The target is the sporulation-specific cell division protein SsgB from Actinomycetes.

Target sequence: MSSVIDQAVQARLIAIAPRSQVIPASLRYDRADPFAVRLVFPPAASLDGAEVTWTFGRELLEEGLRRPAGAGDVQIWPYDADAVVVEFHAAGGMAVVQFETQELSTFLTRTYELVAQGDEARHLDVEADLAALLREA

Starting minibinder: SRFYEMIYRQLSKMAQFFEDNGNEDLAEAALDVLDFYDEDEEEFYEAAEEFFNELDDDEFRDYFFYFALSR

Computed backbone of the complex, before any changes:
């Protein structure tokens, strides 16, 4: 079982219909950072030609599938049964993308198969685990 | 609605972006759309749709990536 999940998703840049632009993106989860998920946009999608990563809570993503969540840089809310909006707030600006609900829910399910809810702390605390082993002298 | 408020906020940021980058025509166009927000919801959506449809792909991409992906 891999320690990292990397799931391709389609990010739809929000505009009022009919104008929209879909860009490929990745949702990533690493069990070494078990509370966090990452949304990654490829270099072709950035002005700088560099990969862009937004890091936010797994719990934020789960809540955002059901009701508006977040008060900071990343806010997530269900638009309808099939679509979820993610708002990015940075540098006095705002960008908004839409994802299919099923892509996000599938990703979350995969992360929970890797690290169950409530088990996150086990995967963060490598130094405490090492210290516990050393104490068995 | 949350979607209605979101579109307003997006256009407000676009107007500022275009003004900061010397595109006074697009900045004024975005501001003209915003004038409908508190007056007529149907007119606001129609004006917003027209504004977005008239952006070329580079203008649309530059706004999104300036605010979401470069900062």
């Amino acid at each position: 079982m891999s320690s990292v999940i990397d799931q391709a998703v389609q990010a739809r840049l929000i505009a009022i219909a009919p104008r929209s632009q879909v860009i490929p993106a990745s949702l990533r989860y690493d069990r070494a950072d078990p509370f966090a998920v990452r949304l990654v946009f490829p270099p072709a999608a950035s002005l700088d030609g560099a990969e862009v990563t937004w890091t936010f809570g797994r719990e934020l993503l789960e809540e955002g599938l059901r009701r508006p969540a977040g008060a900071g840089d990343v806010q997530i809310w269900p638009y309808d049964a099939d679509a979820v909006v993610v708002e990015f707030h940075a540098a006095g600006g705002m960008a908004v993308v839409q994802f299919e609900t099923q892509e996000l829910s599938t990703f979350l399910t995969r992360t929970y198969e890797l690290v169950a809810q409530g088990d996150e702390a086990r995967h963060l605390d490598v130094e405490a685990d090492l210290a516990a082993l050393l104490r068995e002298a | 609605s949350r979607f209605y408020e979101m579109i307003y906020r997006q256009l407000s940021k676009m107007a500022q972006f275009f003004e900061d980058n010397g595109n006074e025509d697009l900045a004024e166009a975005a501001l003209d759309v915003l004038d409908f927000y508190d007056e007529d919801e149907e007119e606001f959506y129609e004006a917003a749709e027209e504004f977005f449809n008239e952006l070329d792909d580079d203008e649309f991409r530059d706004y999104f990536f300036y605010f979401a992906l470069s900062r």

All structures and binding effects described here are computed predictions, not experimental measurements.

## Trial 1: M6H/F65K

Binder M6, in helix 1, packs against target W77, M94 and V96, while binder F65, in helix 4, rests on target I23, A45, S46 and L47. With M6H/F65K, computed binding goes down, and no reliable pose emerges. Polar side chains probably suit these largely nonpolar surfaces poorly, but either substitution could be responsible. The starting sequence remains the best design so far.

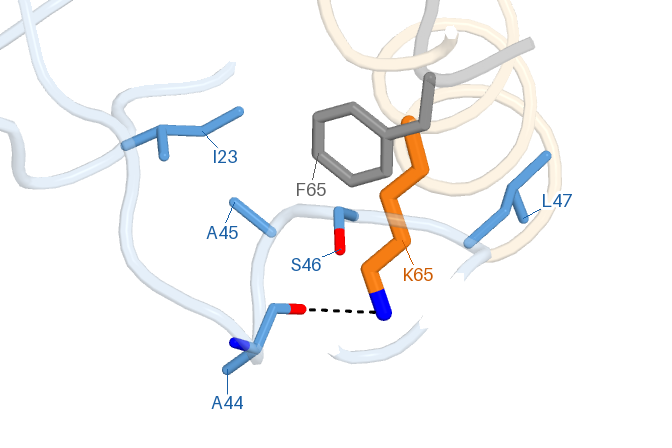
F65K near target I23, S46 and L47, with the old side chain gray, the new one orange and target residues blue. Each close-up shows one of several predicted models, with close polar atoms joined by dashes; some don't hold up in repeat predictions, and the text doesn't count them.

## Trial 2: R71Q

The binder's last residue, R71, has no consistent contact with the target. R71Q performs about the same in silico and is not kept. The glutamine lies against target W54, a contact that apparently adds little alone.

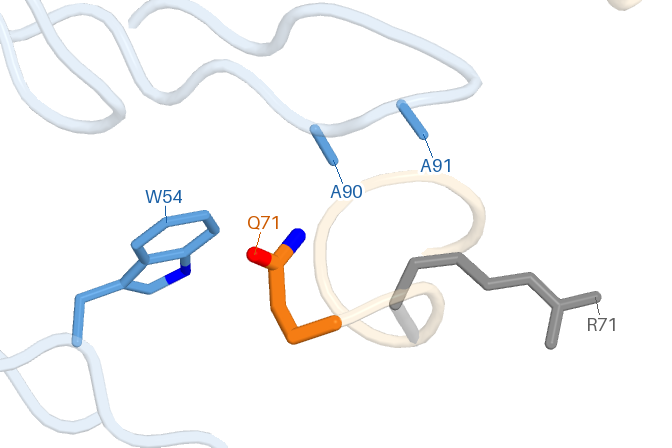
R71Q beside target W54, A90 and A91.

## Trial 3: N53D

N53, in binder helix 3, touches P18 in a target loop. N53D is computed to be neutral and is set aside. Aspartate is close to asparagine in shape and keeps the contact, so the added charge seems to matter little.

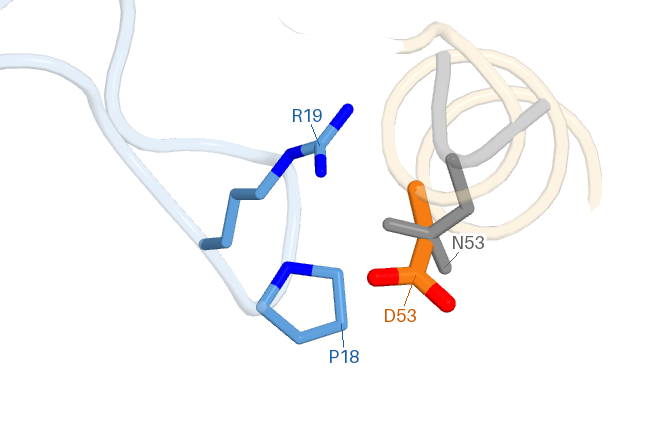
N53D with target P18 and R19.

## Trial 4: F65A

F65A removes the binder ring that covers target I23, A45, S46 and L47. Computed binding is essentially unchanged, and F65 stays. Alanine reaches only L47, which suggests that the ring's broad contact is dispensable.

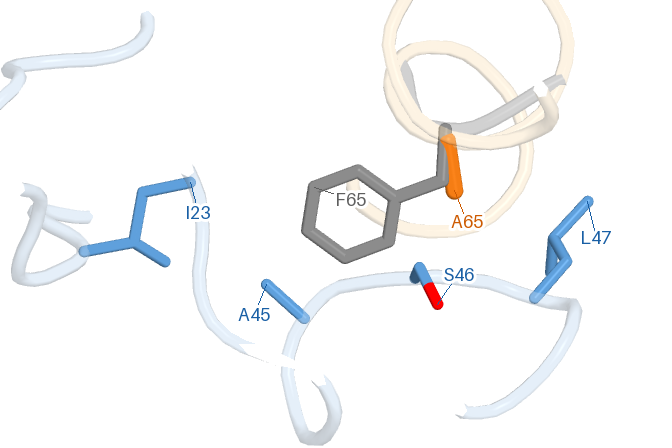
F65A near target I23, A45, S46 and L47.

## Trial 5: A68I

A68, in binder helix 4, only grazes target V52 and W54. The A68I variant is expected to bind about equally well and is not adopted. Isoleucine fits among the hydrophobic target strand residues F41, V52, W54 and F88, while binder N53 loses target P18. The contacts do not make clear why the extra packing brings no gain.

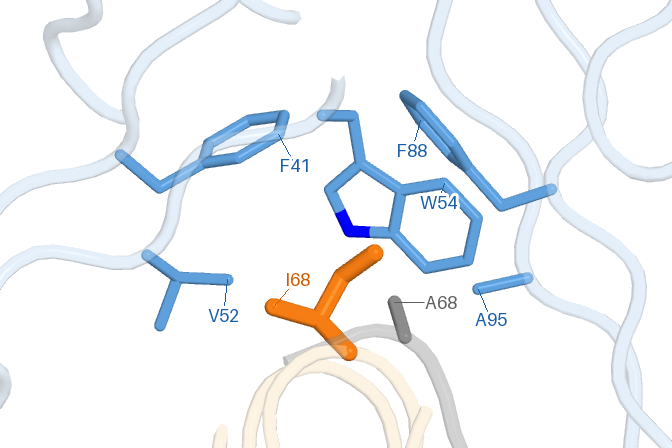
A68I among target F41, V52, W54 and F88.

## Trial 6: F65L

F65L puts an aliphatic side chain in place of the binder ring lying on target I23, A45, S46 and L47. It matches the best design so far in silico, and F65 is retained. Leucine keeps these contacts except I23, and binder I7 loses target I16. As with alanine, aromatic character appears unnecessary.

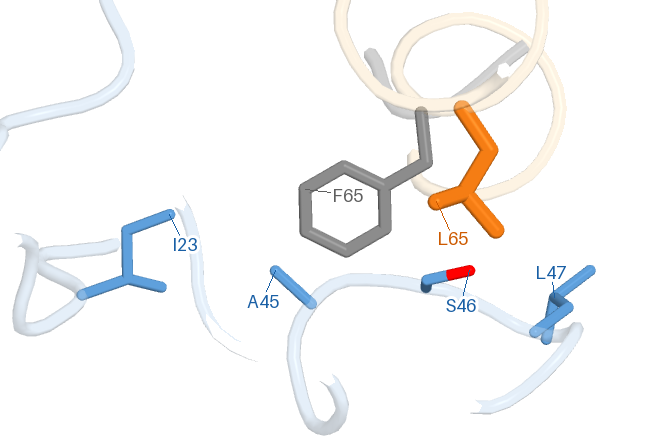
F65L alongside target I23, A45, S46 and L47.

## Trial 7: E49R/L55K/F60Y

Binder E49, in helix 3, lies against target I16, A17 and P18. Binder L55, in the following loop, makes a backbone hydrogen bond to target R19, and binder F60, in helix 4, touches target L13 and Q21. E49R/L55K/F60Y is computed to be unfavorable and is discarded. No dependable pose is found. New positive charges near target R19 could be repulsive, but the tyrosine's effect cannot be separated from theirs.

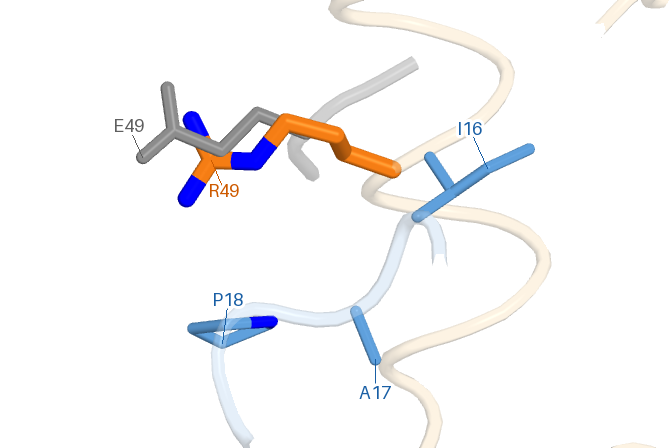
E49R next to target I16, A17 and P18.

## Trial 8: F65H

F65H offers a polar ring where the binder's phenylalanine meets target I23, A45, S46 and L47. Computed binding holds steady, so F65 stays. Histidine packs against the last three and hydrogen bonds to the target's A45 backbone. Position 65 thus seems tolerant, which casts more suspicion on M6H in trial 1, although lysine's charge remains a possible cause.

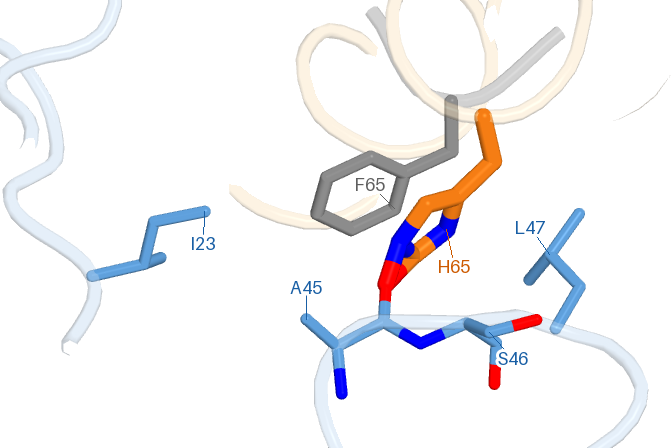
F65H with target I23, A45, S46 and L47.

## Trial 9: K13S/F64R/R71F

Binder K13, in helix 1, touches target G92 and G93. Binder F64, in helix 4, packs against target L13, A95 and V97, and binder R71 has no lasting partner. Together, K13S/F64R/R71F are computed to be neutral and are not kept. S13 hydrogen bonds to the target's M94 backbone and F71 rests on target W54, while R64 finds no stable contact. Gains and losses may be cancelling, so F64 is not necessarily expendable.

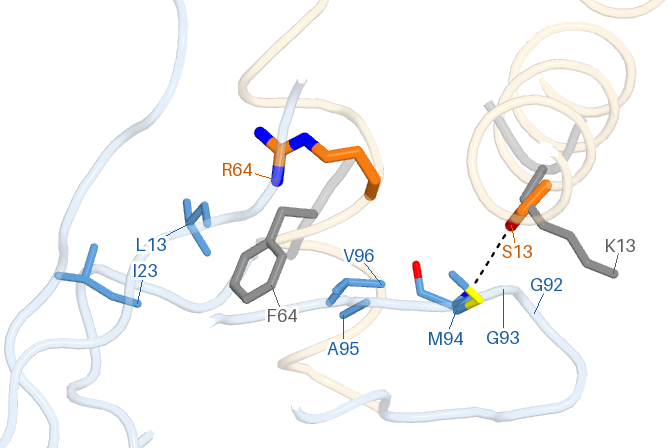
F64R and K13S near target L13, G92, G93, M94 and A95.

## Trial 10: M6L/D56F

Binder M6 sits on target W77, M94 and V96, and the backbone of binder loop residue D56 hydrogen bonds to target R19. The M6L/D56F variant is expected to be a weaker binder and is dropped. Its placement on the target is uncertain. Branched leucine may fit less well than flexible methionine, or phenylalanine may disturb the loop while removing a negative charge near target R19.

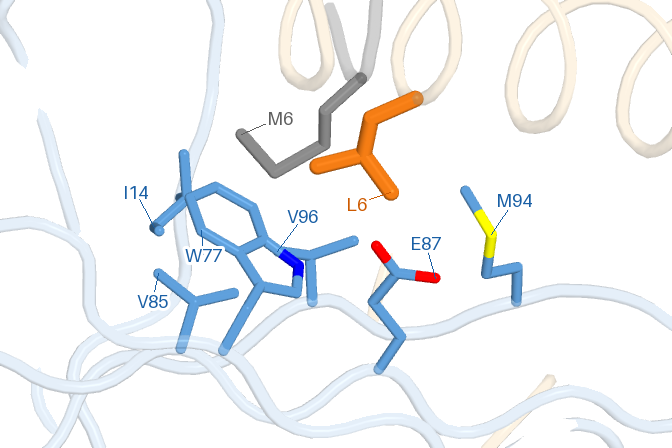
M6L beside target W77, M94 and V96.

## Trial 11: Q10L/R71Q

Q10, in binder helix 1, only brushes target I14 and V96, and binder R71 has no regular contact. Q10L/R71Q outperforms the starting sequence in silico and becomes the best design so far. Q71 again lies on target W54, and L10 lightly touches target M94 and V96. Since R71Q alone is neutral, the gain probably comes from leucine or from the pairing. Such light contact explains little, though leucine may stabilize the helix or suit the nonpolar surroundings.

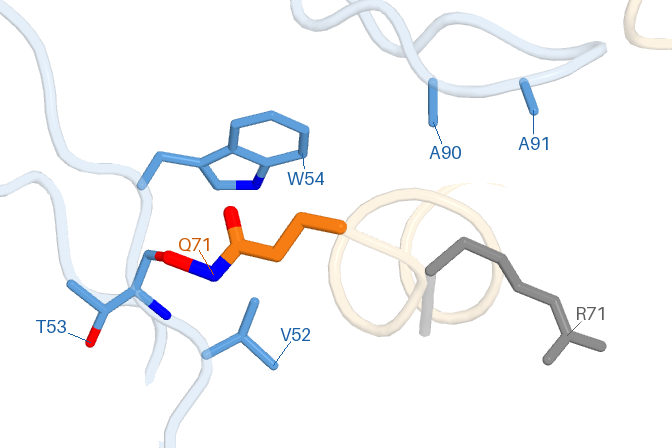
R71Q near target V52, T53 and W54.

## Trial 12: K13D

In the best design so far, binder K13 lies along target G92, G93 and M94. K13D leaves computed binding about level and is not kept. Aspartate touches G93 and hydrogen bonds to the M94 backbone. Elsewhere, binder R2 gains a salt bridge to target E87, binder F52 and F60 reach target I16 and I14 respectively, and binder Y45 loses target I16. The cost of placing a charge against the backbone may offset the new bond.

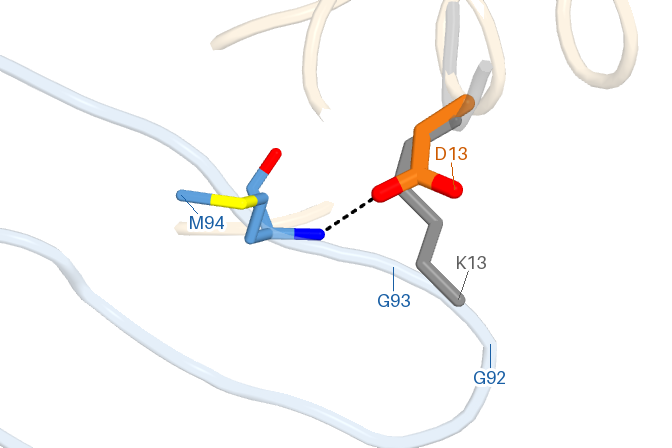
K13D with target G92, G93 and M94.

## Trial 13: L10N/Q71R

Binder L10 skims target M94 and V96, and binder Q71 rests on target W54. With L10N/Q71R, computed binding goes down sharply, and no reliable pose remains. Both substitutions are rejected. Arginine and glutamine perform alike at position 71 in trial 2, so asparagine is the likelier cause. It is polar and a poor helix former, and could unsettle helix 1.

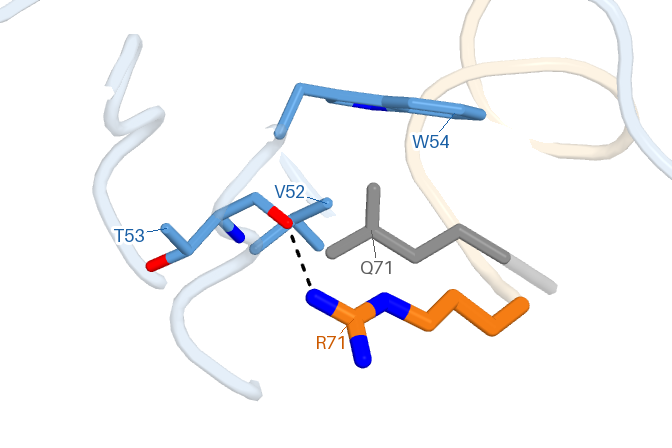
Q71R beside target V52, T53 and W54.

## Trial 14: F67V

F67, in binder helix 4, lies over the target strand formed by G93, M94 and A95. F67V is expected to be a much stronger binder and becomes the best design so far. Valine keeps the same partners. Binder Y66 now touches target G92, binder S70 hydrogen bonds to that glycine's backbone, and binder F60 reaches target I14, which binder M6 loses. The smaller side chain probably lets helix 4 settle closer to the target.

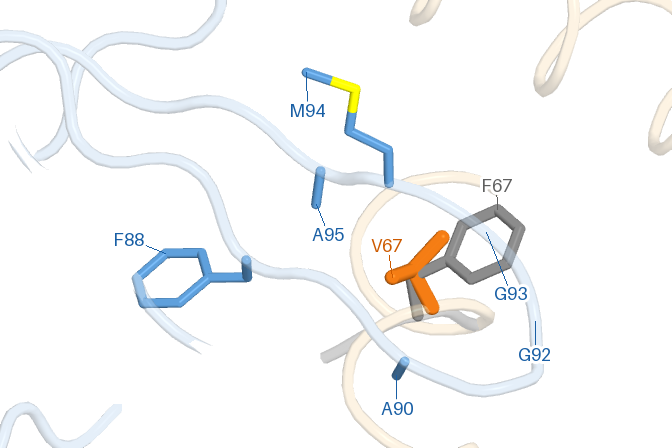
F67V near target G92, G93, M94 and A95.

## Trial 15: K13S

Binder K13 now touches only target G93. K13S is computed to be favorable and joins the best design so far. Serine hydrogen bonds to the target's M94 backbone. Aspartate makes such a bond without benefit in trial 12, so being small and uncharged may matter too. Serine's benefit could have been masked by F64R in trial 9, or it may depend on the substitutions adopted since.

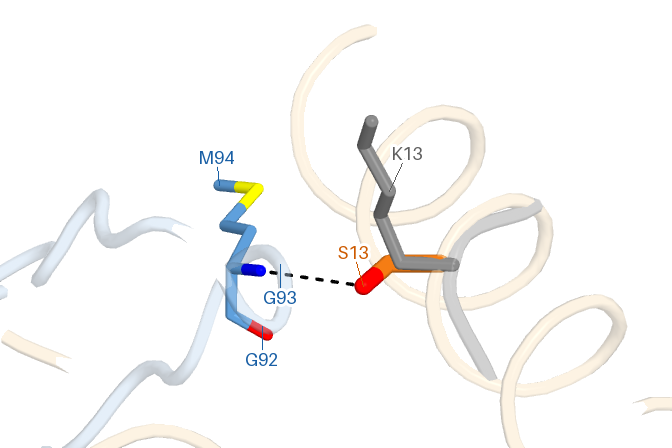
K13S against target G92, G93 and M94.

## Trial 16: F60Q/A68I/L69S

In binder helix 4, F60 packs against target L13 and I14, A68 grazes target V52 and W54, and L69 touches target V52. With F60Q/A68I/L69S, computed binding goes up, and all three are carried forward.

Q60 keeps target L13 and hydrogen bonds to target Q21 and the I14 backbone. I68 packs among target F41, V52, W54 and F88 and makes a backbone hydrogen bond to W54, while S69 only brushes target L47 and V52. Binder F52 gains target I16, binder R61 gains target I23, and binder S70 forms a backbone-to-backbone hydrogen bond with target A91. Packing is lost between binder Y63 and target M94, and between binder F64 and target I23. New hydrogen bonds and hydrophobic packing plausibly work together, but no one substitution can be credited, and A68I alone is neutral in trial 5.

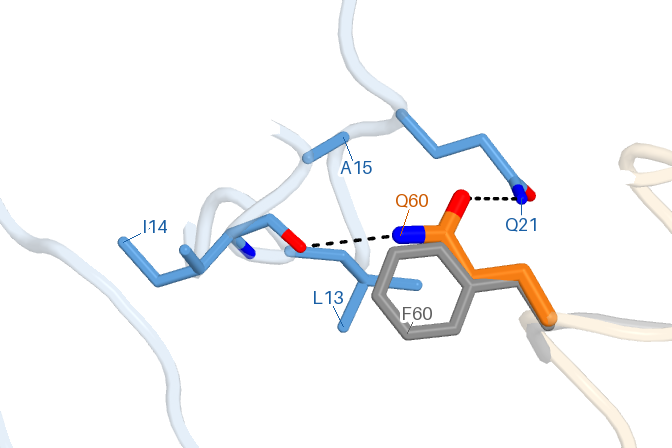
F60Q with target L13, I14, A15 and Q21.

## The final design

The best design overall carries Q10L/K13S/F60Q/F67V/A68I/L69S/R71Q. It has a confidently modelled interface and is expected to be a much stronger binder than the starting sequence.

Final sequence: SRFYEMIYRLLSSMAQFFEDNGNEDLAEAALDVLDFYDEDEEEFYEAAEEFFNELDDDEQRDYFFYVISSQ

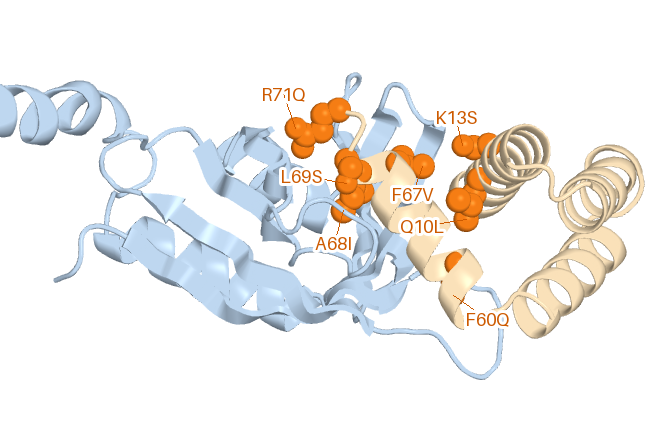
The final complex, with the target pale blue, the binder pale orange and the side chains that differ from the start as orange spheres.

## What the target wants

The predictions favor an interface carried mainly by binder helices 1 and 4. In helix 1, hydrophobic F3, M6 and I7 cover a surface formed by target I16, W77, Y79, M94 and V96, while R9 forms a salt bridge with target E87. Leucine is preferred at binder position 10, and a small, neutral hydrogen bonding residue at 13, facing the target's M94 backbone.

In helix 4, the clearest predicted preference is for compact valine over phenylalanine at 67, against target G93, M94 and A95. Binder F64 and I68 supply hydrophobic packing, toward target L13 and V97 and toward target F41, V52, W54 and F88 respectively. Polar Q60, Y63, S70 and Q71 hydrogen bond to the target's backbone. Glutamine at 60, isoleucine at 68 and serine at 69 are favored only as a group, whereas positions 53, 65 and 71 tolerate some variety.

The predictions argue against bulk at binder position 67 and probably against asparagine at 10. They also suggest caution in replacing binder M6 or altering binder E49, L55 and D56 near the target's I16 to R19 loop, although those substitutions appear only in combinations.